Scientist: The target is a single-stranded DNA-binding protein from an Acidimicrobiia bacterium, and the site mixes greasy and charged side chains, mostly on strands. How can a nanobody cover the greasy ones without leaving the charges cut off from water and unpaired?

The target sequence is: MDMNLVVLTGTLATAPELREFASGARLFRMLVTVRQDEPRKRVDVVPVTLWDPPASLLAEKLERGRRVMVIGAAQRRFWEAKEGRKNRVEIVADHVTPRPVDAEADESG

The starting nanobody is: DVQLVESGGGLVQPGGSLRLSCAASESLASILVVAWYRQGPGEQRELVAVIRFLGSTTYADSVKGRFTISRDNAKNMVYLLMSNLRPEDTAVYYCNRHPDGPWGQGTQVTVSS

The predicted pose of the binder on its target:
């Protein structure tokens, strides 16, 4: 039995996008910047999709720079573009948990 | 490609209960998001409930508190337990790999006295 589970933390590269469909389905899309210092510095911008986000998450009004934890699975998505067939690995989220606002930014020496 | 086949529909009285089943032709664990939709007479197909691979769920407001979606990866099944049914729940119900899987034939639920 194959396993496909991704857990990552990072910061939002841009404000998330919300798209609504006539069926009532909602698509919440994010780009999460993941930084790694070892064995050498690396920055990855990871596409994350959450279908039908809970209202509490939307109420957070997430912005660029907000820290989040994502639990989901990797999925390769394919589509047709002018340049030919394209694909992209994204994380299809089960949970997206934002860090409380200002908790760490309020540190003073 | 994974096929999802609906079953369990039928005629039920208002206030009654019914459990719909959605059987996956391959390992359900490979399907990250499964949703139930419904289409009433003369209406557009609408989302009813969503279940994600770790079990988190989202429900349409019209069914919240009355319907429960669940998944059993060991049996390759997704279920929709419908309680306190109303005439407006009458529809053909479809389960689908959300959002872009192929549609099956659906299963008819009719709520009438």
């Amino acid at each position: 039995m194959d396993m496909n589970l991704v857990v990552l933390t990072g910061t939002l590269a841009t404000a998330p996008e919300l798209r609504e469909f006539a069926s009532g389905a909602r698509l919440f899309r994010m780009l999460v910047t993941v930084r790694q210092d070892e064995p050498r510095k690396r920055v990855d911008v990871v596409p994350v999709t959450l279908w039908d986000p809970p209202a509490s998450l939307l109420a957070e009004k997430l912005e660029r720079g907000r820290r989040v934890m994502v639990i989901g699975a990797a999925q390769r998505r394919f589509w047709e573009a002018k340049e030919g067939r394209k694909n992209r690995v994204e994380i299809v989220a089960d949970h997206v948990t934002p860090r409380p606002v200002d908790a760490e930014a309020d540190e003073s020496g | 490609d994974v096929q999802l086949v609906e079953s369990g529909g039928g005629l039920v009285q208002p206030g009654g209960s019914l459990r719909l089943s959605c059987a996956a032709s391959e390992s359900l664990a490979s399907i990250l998001v499964v949703a139930w939709y419904r289409q009433g007479p003369g209406e557009q197909r609408e989302l009813v409930a969503v279940i994600r691979f770790l079990g988190s769920t989202t429900y349409a407001d019209s069914v919240k508190g009355r319907f429960t979606i669940s998944r059993d990866n060991a049996k390759n099944m997704v279920y929709l337990l419908m309680s306190n049914l109303r005439p407006e729940d009458t529809a053909v119900y479809y389960c689908n790999r959300h959002p872009d899987g192929p549609w099956g034939q659906g299963t008819q639920v009719t709520v009438s006295s």

Colleague: Every structure and binding outcome we discuss is computed, not measured. Numbering runs sequentially along each chain, without an antibody scheme. Initially, the binder's CDR2 loop lies against target D52 and D94, CDR1 touches target A73 and V92, and CDR3 rests on target W51. Each design is compared with the best so far, the incumbent.

Scientist: Take V to P at position 33, in CDR1, with V to R at position 50, in CDR2. This design and the starting one should bind about equally: true or false?

Colleague: False; it is predicted to bind better and becomes the incumbent. Binder V33 has no steady contact, whereas P33 rests against target W51 and V92. Binder V50 merely touches target D52, while the longer, positive R50 forms a salt bridge with it and also meets target W51. Charge pairing and added packing both plausibly help, but this comparison cannot separate them.

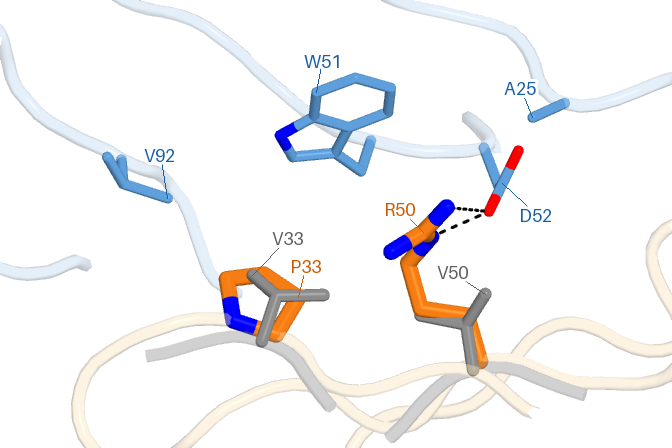
V to P at position 33 and V to R at position 50, old side chains gray and new orange, with target A25, W51, D52 and V92 in blue. Throughout, dashed lines are the polar contacts of just the one model drawn; the text counts only contacts that most of the models share.

Scientist: Is the design with L to N at position 54, in CDR2, a better binder than the incumbent?

Colleague: No, it is predicted to be far poorer. Binder N54 gains a hydrogen bond to target H95 but lacks the backbone bond that L54 makes to target D94. Binder S56 also loses a bond to that aspartate. I infer that a small polar amide seats this loop less well than leucine.

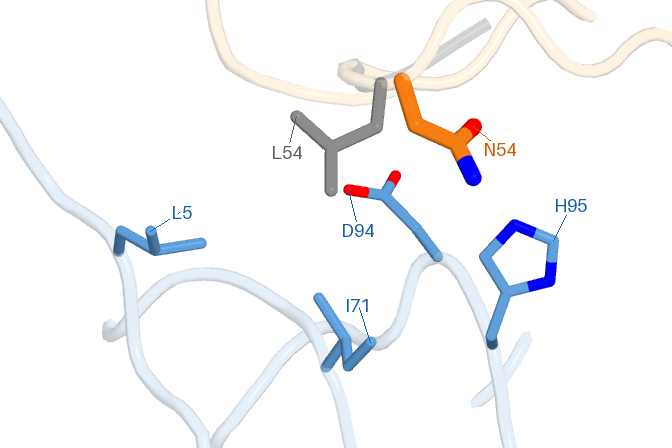
L to N at position 54, with target L5, I71, D94 and H95.

Scientist: Does binding improve with P to Y at position 33 and R to W at position 52, in CDR2?

Colleague: No, predicted binding declines sharply. In the incumbent, R52 hydrogen bonds to the backbone of target W51 and D52, and P33 also touches that tryptophan. Two bulky rings may crowd this area, but the design cannot be placed reliably, so that is conjecture.

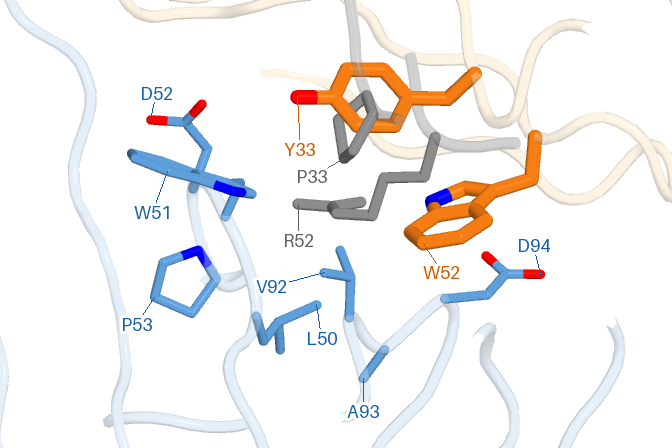
P to Y at position 33 and R to W at position 52, with target W51, D52, V92 and D94.

Scientist: Predict how I to S at position 31, in CDR1, and D to V at position 100, in CDR3, affect target engagement.

Colleague: Probably much weaker engagement. Binder I31 grazes target N4, A73 and Q75, while serine makes no steady contact. Binder position 100 touches target F21 either way, but loses its charge. Elsewhere, binder H98 leaves target F21. These modest shifts do not clearly explain so large a drop.

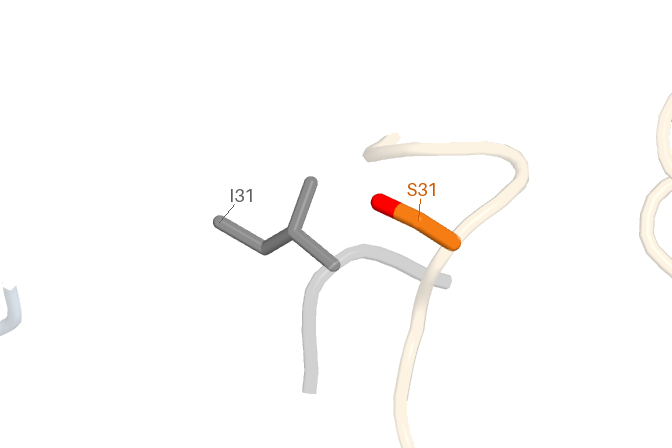
I to S at position 31, with the old binder laid onto the new pose and no target residue close enough to draw.

Scientist: With R to S at position 52, would the binder hold the target more firmly?

Colleague: No, far less firmly, by prediction. Serine hydrogen bonds to target D94, but gives up arginine's packing against target L50 and its bonds to the backbone of target W51 and D52. It is probably too short to reach them, and it brings no positive charge to an acidic neighbourhood.

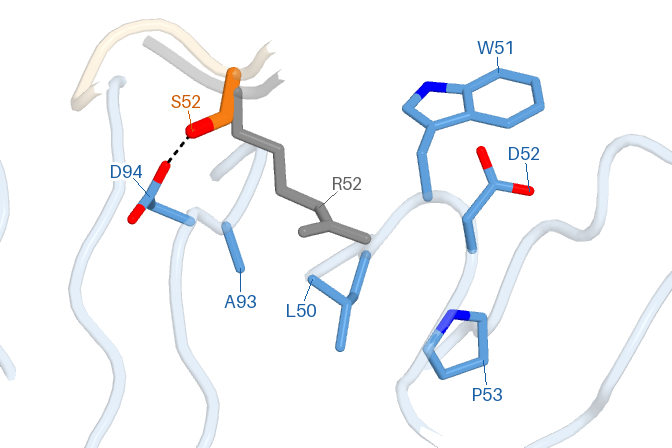
R to S at position 52, with target L50, W51, D52 and D94.

Scientist: The claim is that R to K at position 52 leaves binding about equal to the incumbent's. True or false?

Colleague: False; predicted binding is far better, and K52 is carried forward. Lysine keeps the charge and the bond to the target W51 backbone, and lies against target W51 and D94. Some hydrogen bonds disappear, but binder L32 gains a backbone bond to target Q75, and binder L54 reaches target L5 and I71. Perhaps the smaller charged tip lets the loops settle more snugly.

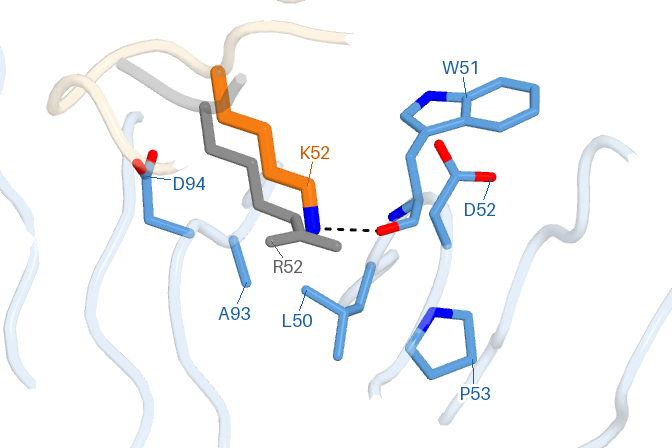
R to K at position 52, with target L50, W51, D52 and D94.

Scientist: Does G to N at position 101, in CDR3, make a better binder?

Colleague: No, the predictions are on par, so the incumbent stays. Neither residue steadily contacts the target, which probably explains the tolerance. Binder P99 and D100 lose contact with target A25 and F21, respectively, at no evident cost.

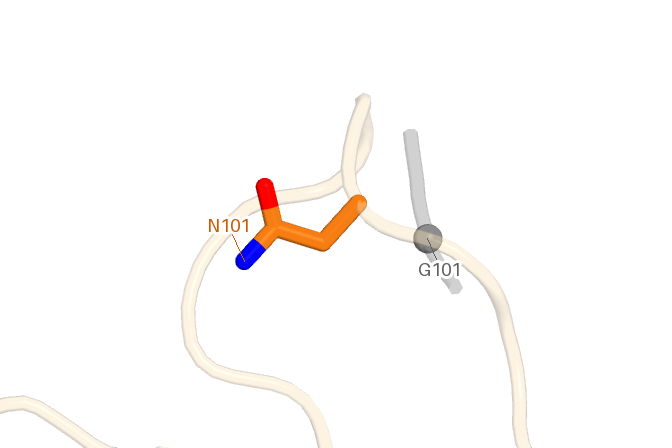
G to N at position 101, with no target residue close enough to draw.

Scientist: Against the incumbent, is binding improved by L to Y at position 54 with P to V at position 99, in CDR3?

Colleague: No, modelled binding declines. Tyrosine adds hydrogen bonds to the backbone of target N4 and L5, but loses leucine's contact with target I71. Valine keeps proline's contacts with target F21 and W51, but not A25. Binder H98 leaves both target rings, and binder D100 loses its salt bridge to target R19. Proline may brace CDR3, though either mutation could be responsible.

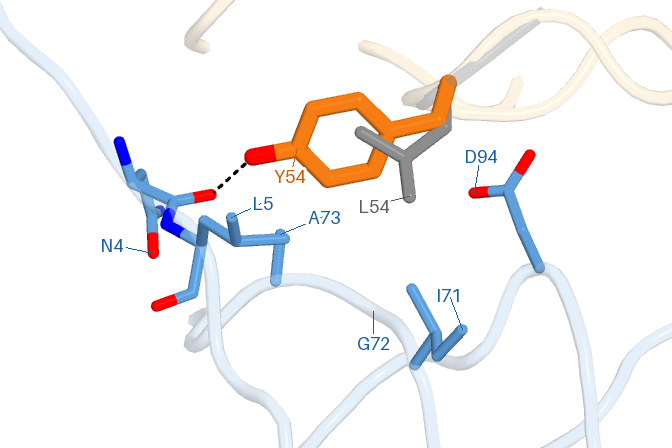
L to Y at position 54, with target N4, L5, I71, G72 and D94.

Scientist: What happens to engagement with L to K at position 32, in CDR1, and R to Q at position 50?

Colleague: It is expected to be much weaker. The incumbent's L32 bonds through its backbone to target Q75, and its R50 pairs with target D52. Neutral glutamine cannot replace that salt bridge, which may matter, but no trustworthy arrangement emerges to show what either new residue does.

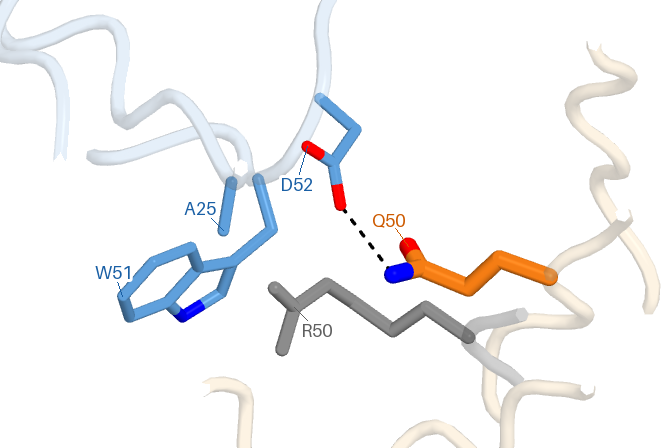
R to Q at position 50, with target A25, W51 and D52.

Scientist: Would F to M at position 53, in CDR2, give a firmer hold?

Colleague: No, the predicted hold is about as firm as before, and the incumbent stays. Phenylalanine touches target N4 and A73; methionine touches target A73, Q75 and V92. Both make a backbone hydrogen bond to target D94. An aromatic ring seems unnecessary here.

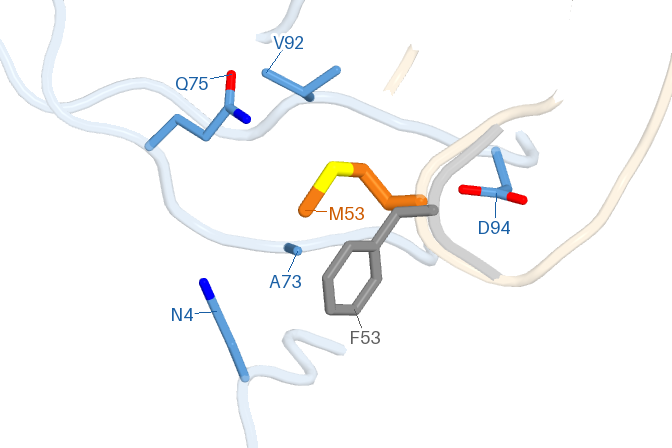
F to M at position 53, with target N4, A73, Q75, V92 and D94.

Scientist: True or false: P to V at position 33 with R to V at position 50 binds about as well as the incumbent?

Colleague: False; restoring these starting residues gives far worse predicted binding. Binder V33 only brushes target W51 and V92, where proline sits against them. Binder V50 still touches target D52, but loses the salt bridge and target W51. Binder L54 also leaves target L5 and I71. Apparently K52 cannot make up for losing the pair.

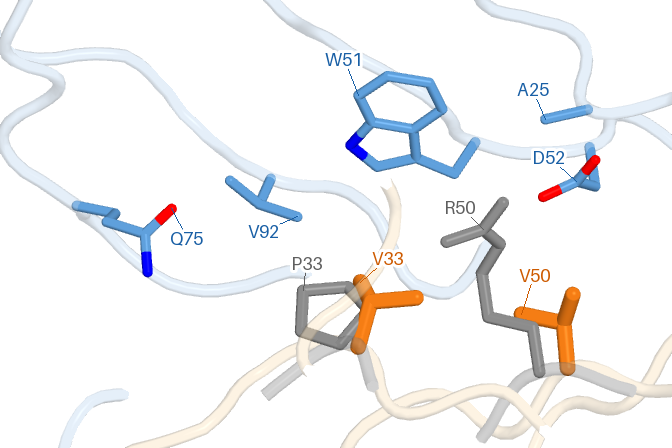
P to V at position 33 and R to V at position 50, with target W51, D52 and V92.

Scientist: Is R to V at position 50 with D to E at position 100 a better binder?

Colleague: No, a far poorer one in the prediction. Glutamate preserves aspartate's salt bridge to target R19 and contact with target F21. Valine touches target W51 but loses target D52 altogether. The contacts point toward position 50, without clearing the other mutation.

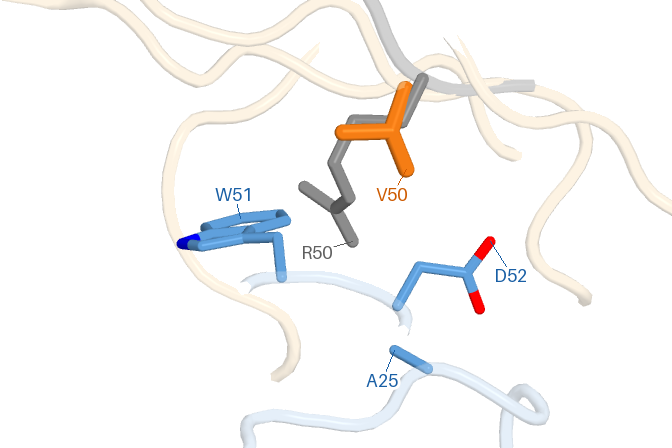
R to V at position 50, with target A25, W51 and D52.

Scientist: Does binding improve with A to S at position 29, in CDR1, and F to P at position 53?

Colleague: Yes, predicted binding improves, and both mutations join the incumbent. Binder S29 lightly touches target N4 and Q75, where alanine has no steady contact. Binder P53 gives up target N4 and the backbone bond to target D94, but keeps A73 and adds V92, while binder L54 gains target G72. Proline may stiffen the loop in a suitable shape, though its contribution is not isolated.

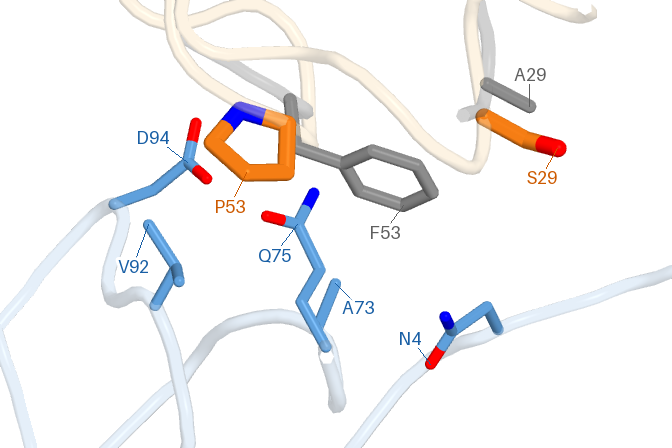
A to S at position 29 and F to P at position 53, with target N4, A73, Q75, V92 and D94.

Scientist: Predict the consequence for engagement of R to N at position 50 with L to D at position 54.

Colleague: Probably far weaker engagement, and the model finds no dependable placement. The incumbent's R50 pairs with target D52, and its L54 lies among target L5, I71, G72 and D94. I suspect that removing a salt bridge and putting an acid beside greasy residues and another acid are both unfavorable.

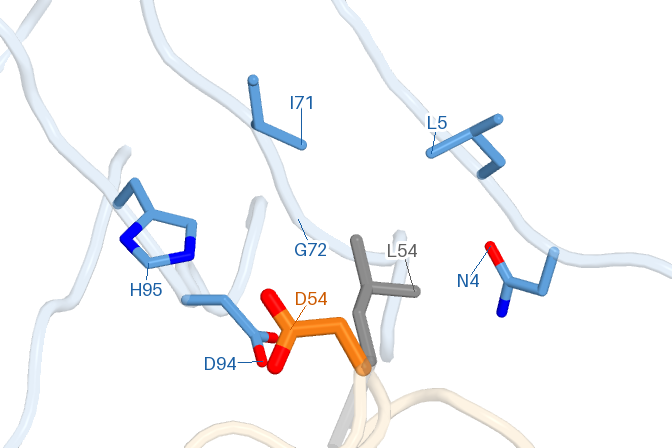
L to D at position 54, laid onto the earlier design's pose, with target L5, I71, G72 and D94.

Scientist: Given L to V at position 32 and S to P at position 56, in CDR2, would the binder hold on more firmly?

Colleague: No, it is predicted to hold far less firmly. Valine keeps the backbone bond to target Q75. Binder S56 bonds to target D94 through both backbone and side chain, whereas proline only rests against target D94 and H95. Proline has neither a backbone NH nor a hydroxyl, making it the likelier cause, though the mutations come together.

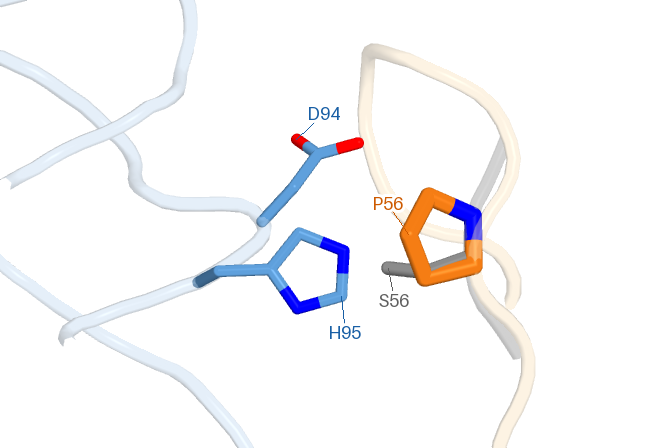
S to P at position 56, with target D94 and H95.

Scientist: Now the claim is that R to V at position 50, alone, matches the incumbent. True or false?

Colleague: False; computed binding is worse. Valine stays against target W51 but loses target D52 and the salt bridge. Binder H98 also leaves target F21 and W51, and binder P99 leaves target A25. This isolates arginine's value, which probably comes from charge pairing and perhaps from supporting CDR3.

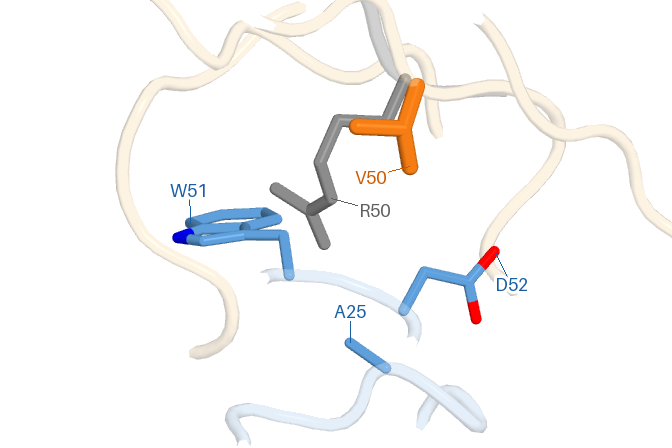
R to V at position 50, with target A25, W51 and D52.

Scientist: Is the design with L to I at position 32 and G to S at position 55, in CDR2, the better binder?

Colleague: No, they are predicted to be on par, and the incumbent stays. Binder position 32 still bonds to target Q75, and position 55 to target D94. Both bonds use the binder's backbone, which may be why these modest side chain changes are tolerated.

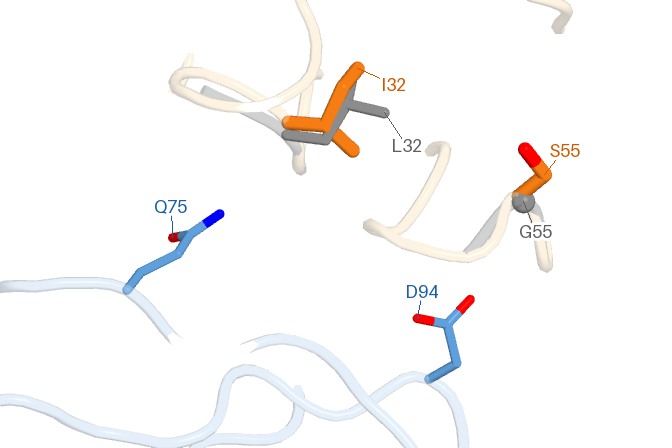
L to I at position 32 and G to S at position 55, with target Q75 and D94.

Scientist: Compared with the incumbent, do R to V at position 50 and P to F at position 53 improve binding?

Colleague: No, predicted binding declines steeply, and the placement is too uncertain to read contacts. The design removes the arginine paired with target D52 and the proline against target A73 and V92. The drop exceeds that for valine alone, suggesting that binder P53 helps, at least when R50 is absent.

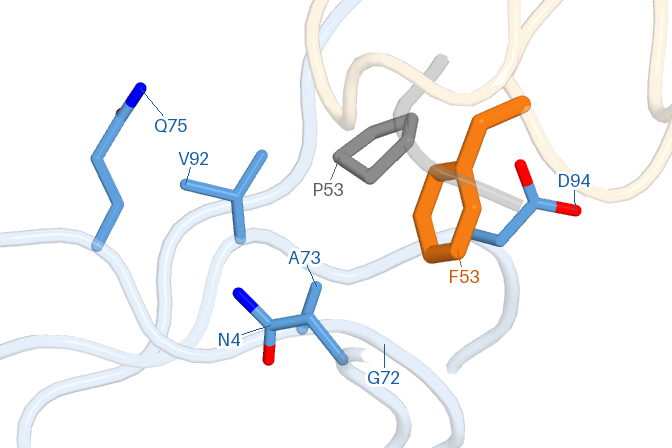
P to F at position 53, with target N4, A73, V92 and D94.

Scientist: Which design comes out best overall?

Colleague: The one carrying A to S at position 29, V to P at position 33, V to R at position 50, R to K at position 52 and F to P at position 53. It is predicted to bind far better than the start, and its interface is modelled with confidence.

Its sequence is: DVQLVESGGGLVQPGGSLRLSCAASESLSSILPVAWYRQGPGEQRELVARIKPLGSTTYADSVKGRFTISRDNAKNMVYLLMSNLRPEDTAVYYCNRHPDGPWGQGTQVTVSS

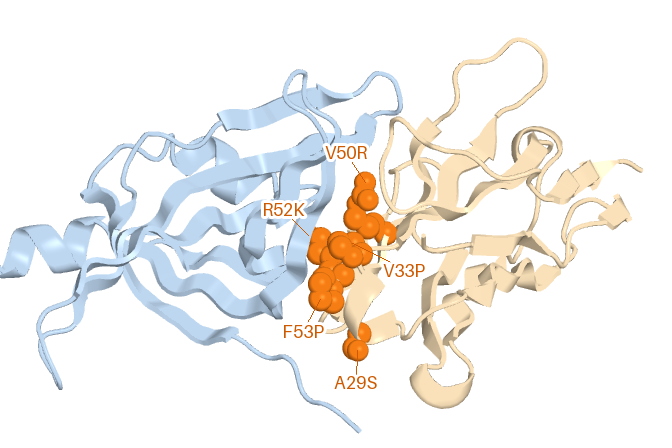
The whole final complex, target pale blue and binder pale orange, with side chains that differ from the start as orange spheres.

Scientist: So what does this target want from a binder?

Colleague: The predictions favor a CDR2 that complements the target's two aspartates. Binder R50 forms a salt bridge with target D52, while binder residues 54 to 56 hydrogen bond to target D94. At binder position 52, lysine does far better than arginine, and arginine than serine, so shape seems to matter alongside reach and charge.

Around that polar core, they favor nonpolar packing: binder P33 on target W51 and V92, binder P53 on target A73 and V92, and binder L54 on target L5 and I71. In CDR3, H98 and P99 cover target F21 and W51, and D100 pairs with target R19, though their separate contributions are untested.

They argue against valine at binder position 50, serine at 52 and asparagine at 54. Paired mutations also caution against bulky rings at 33 and 52, an acid at 54 and proline at 56. Proline appears to suit this site where it adds packing, provided the loop keeps most of its hydrogen bonds to target D94.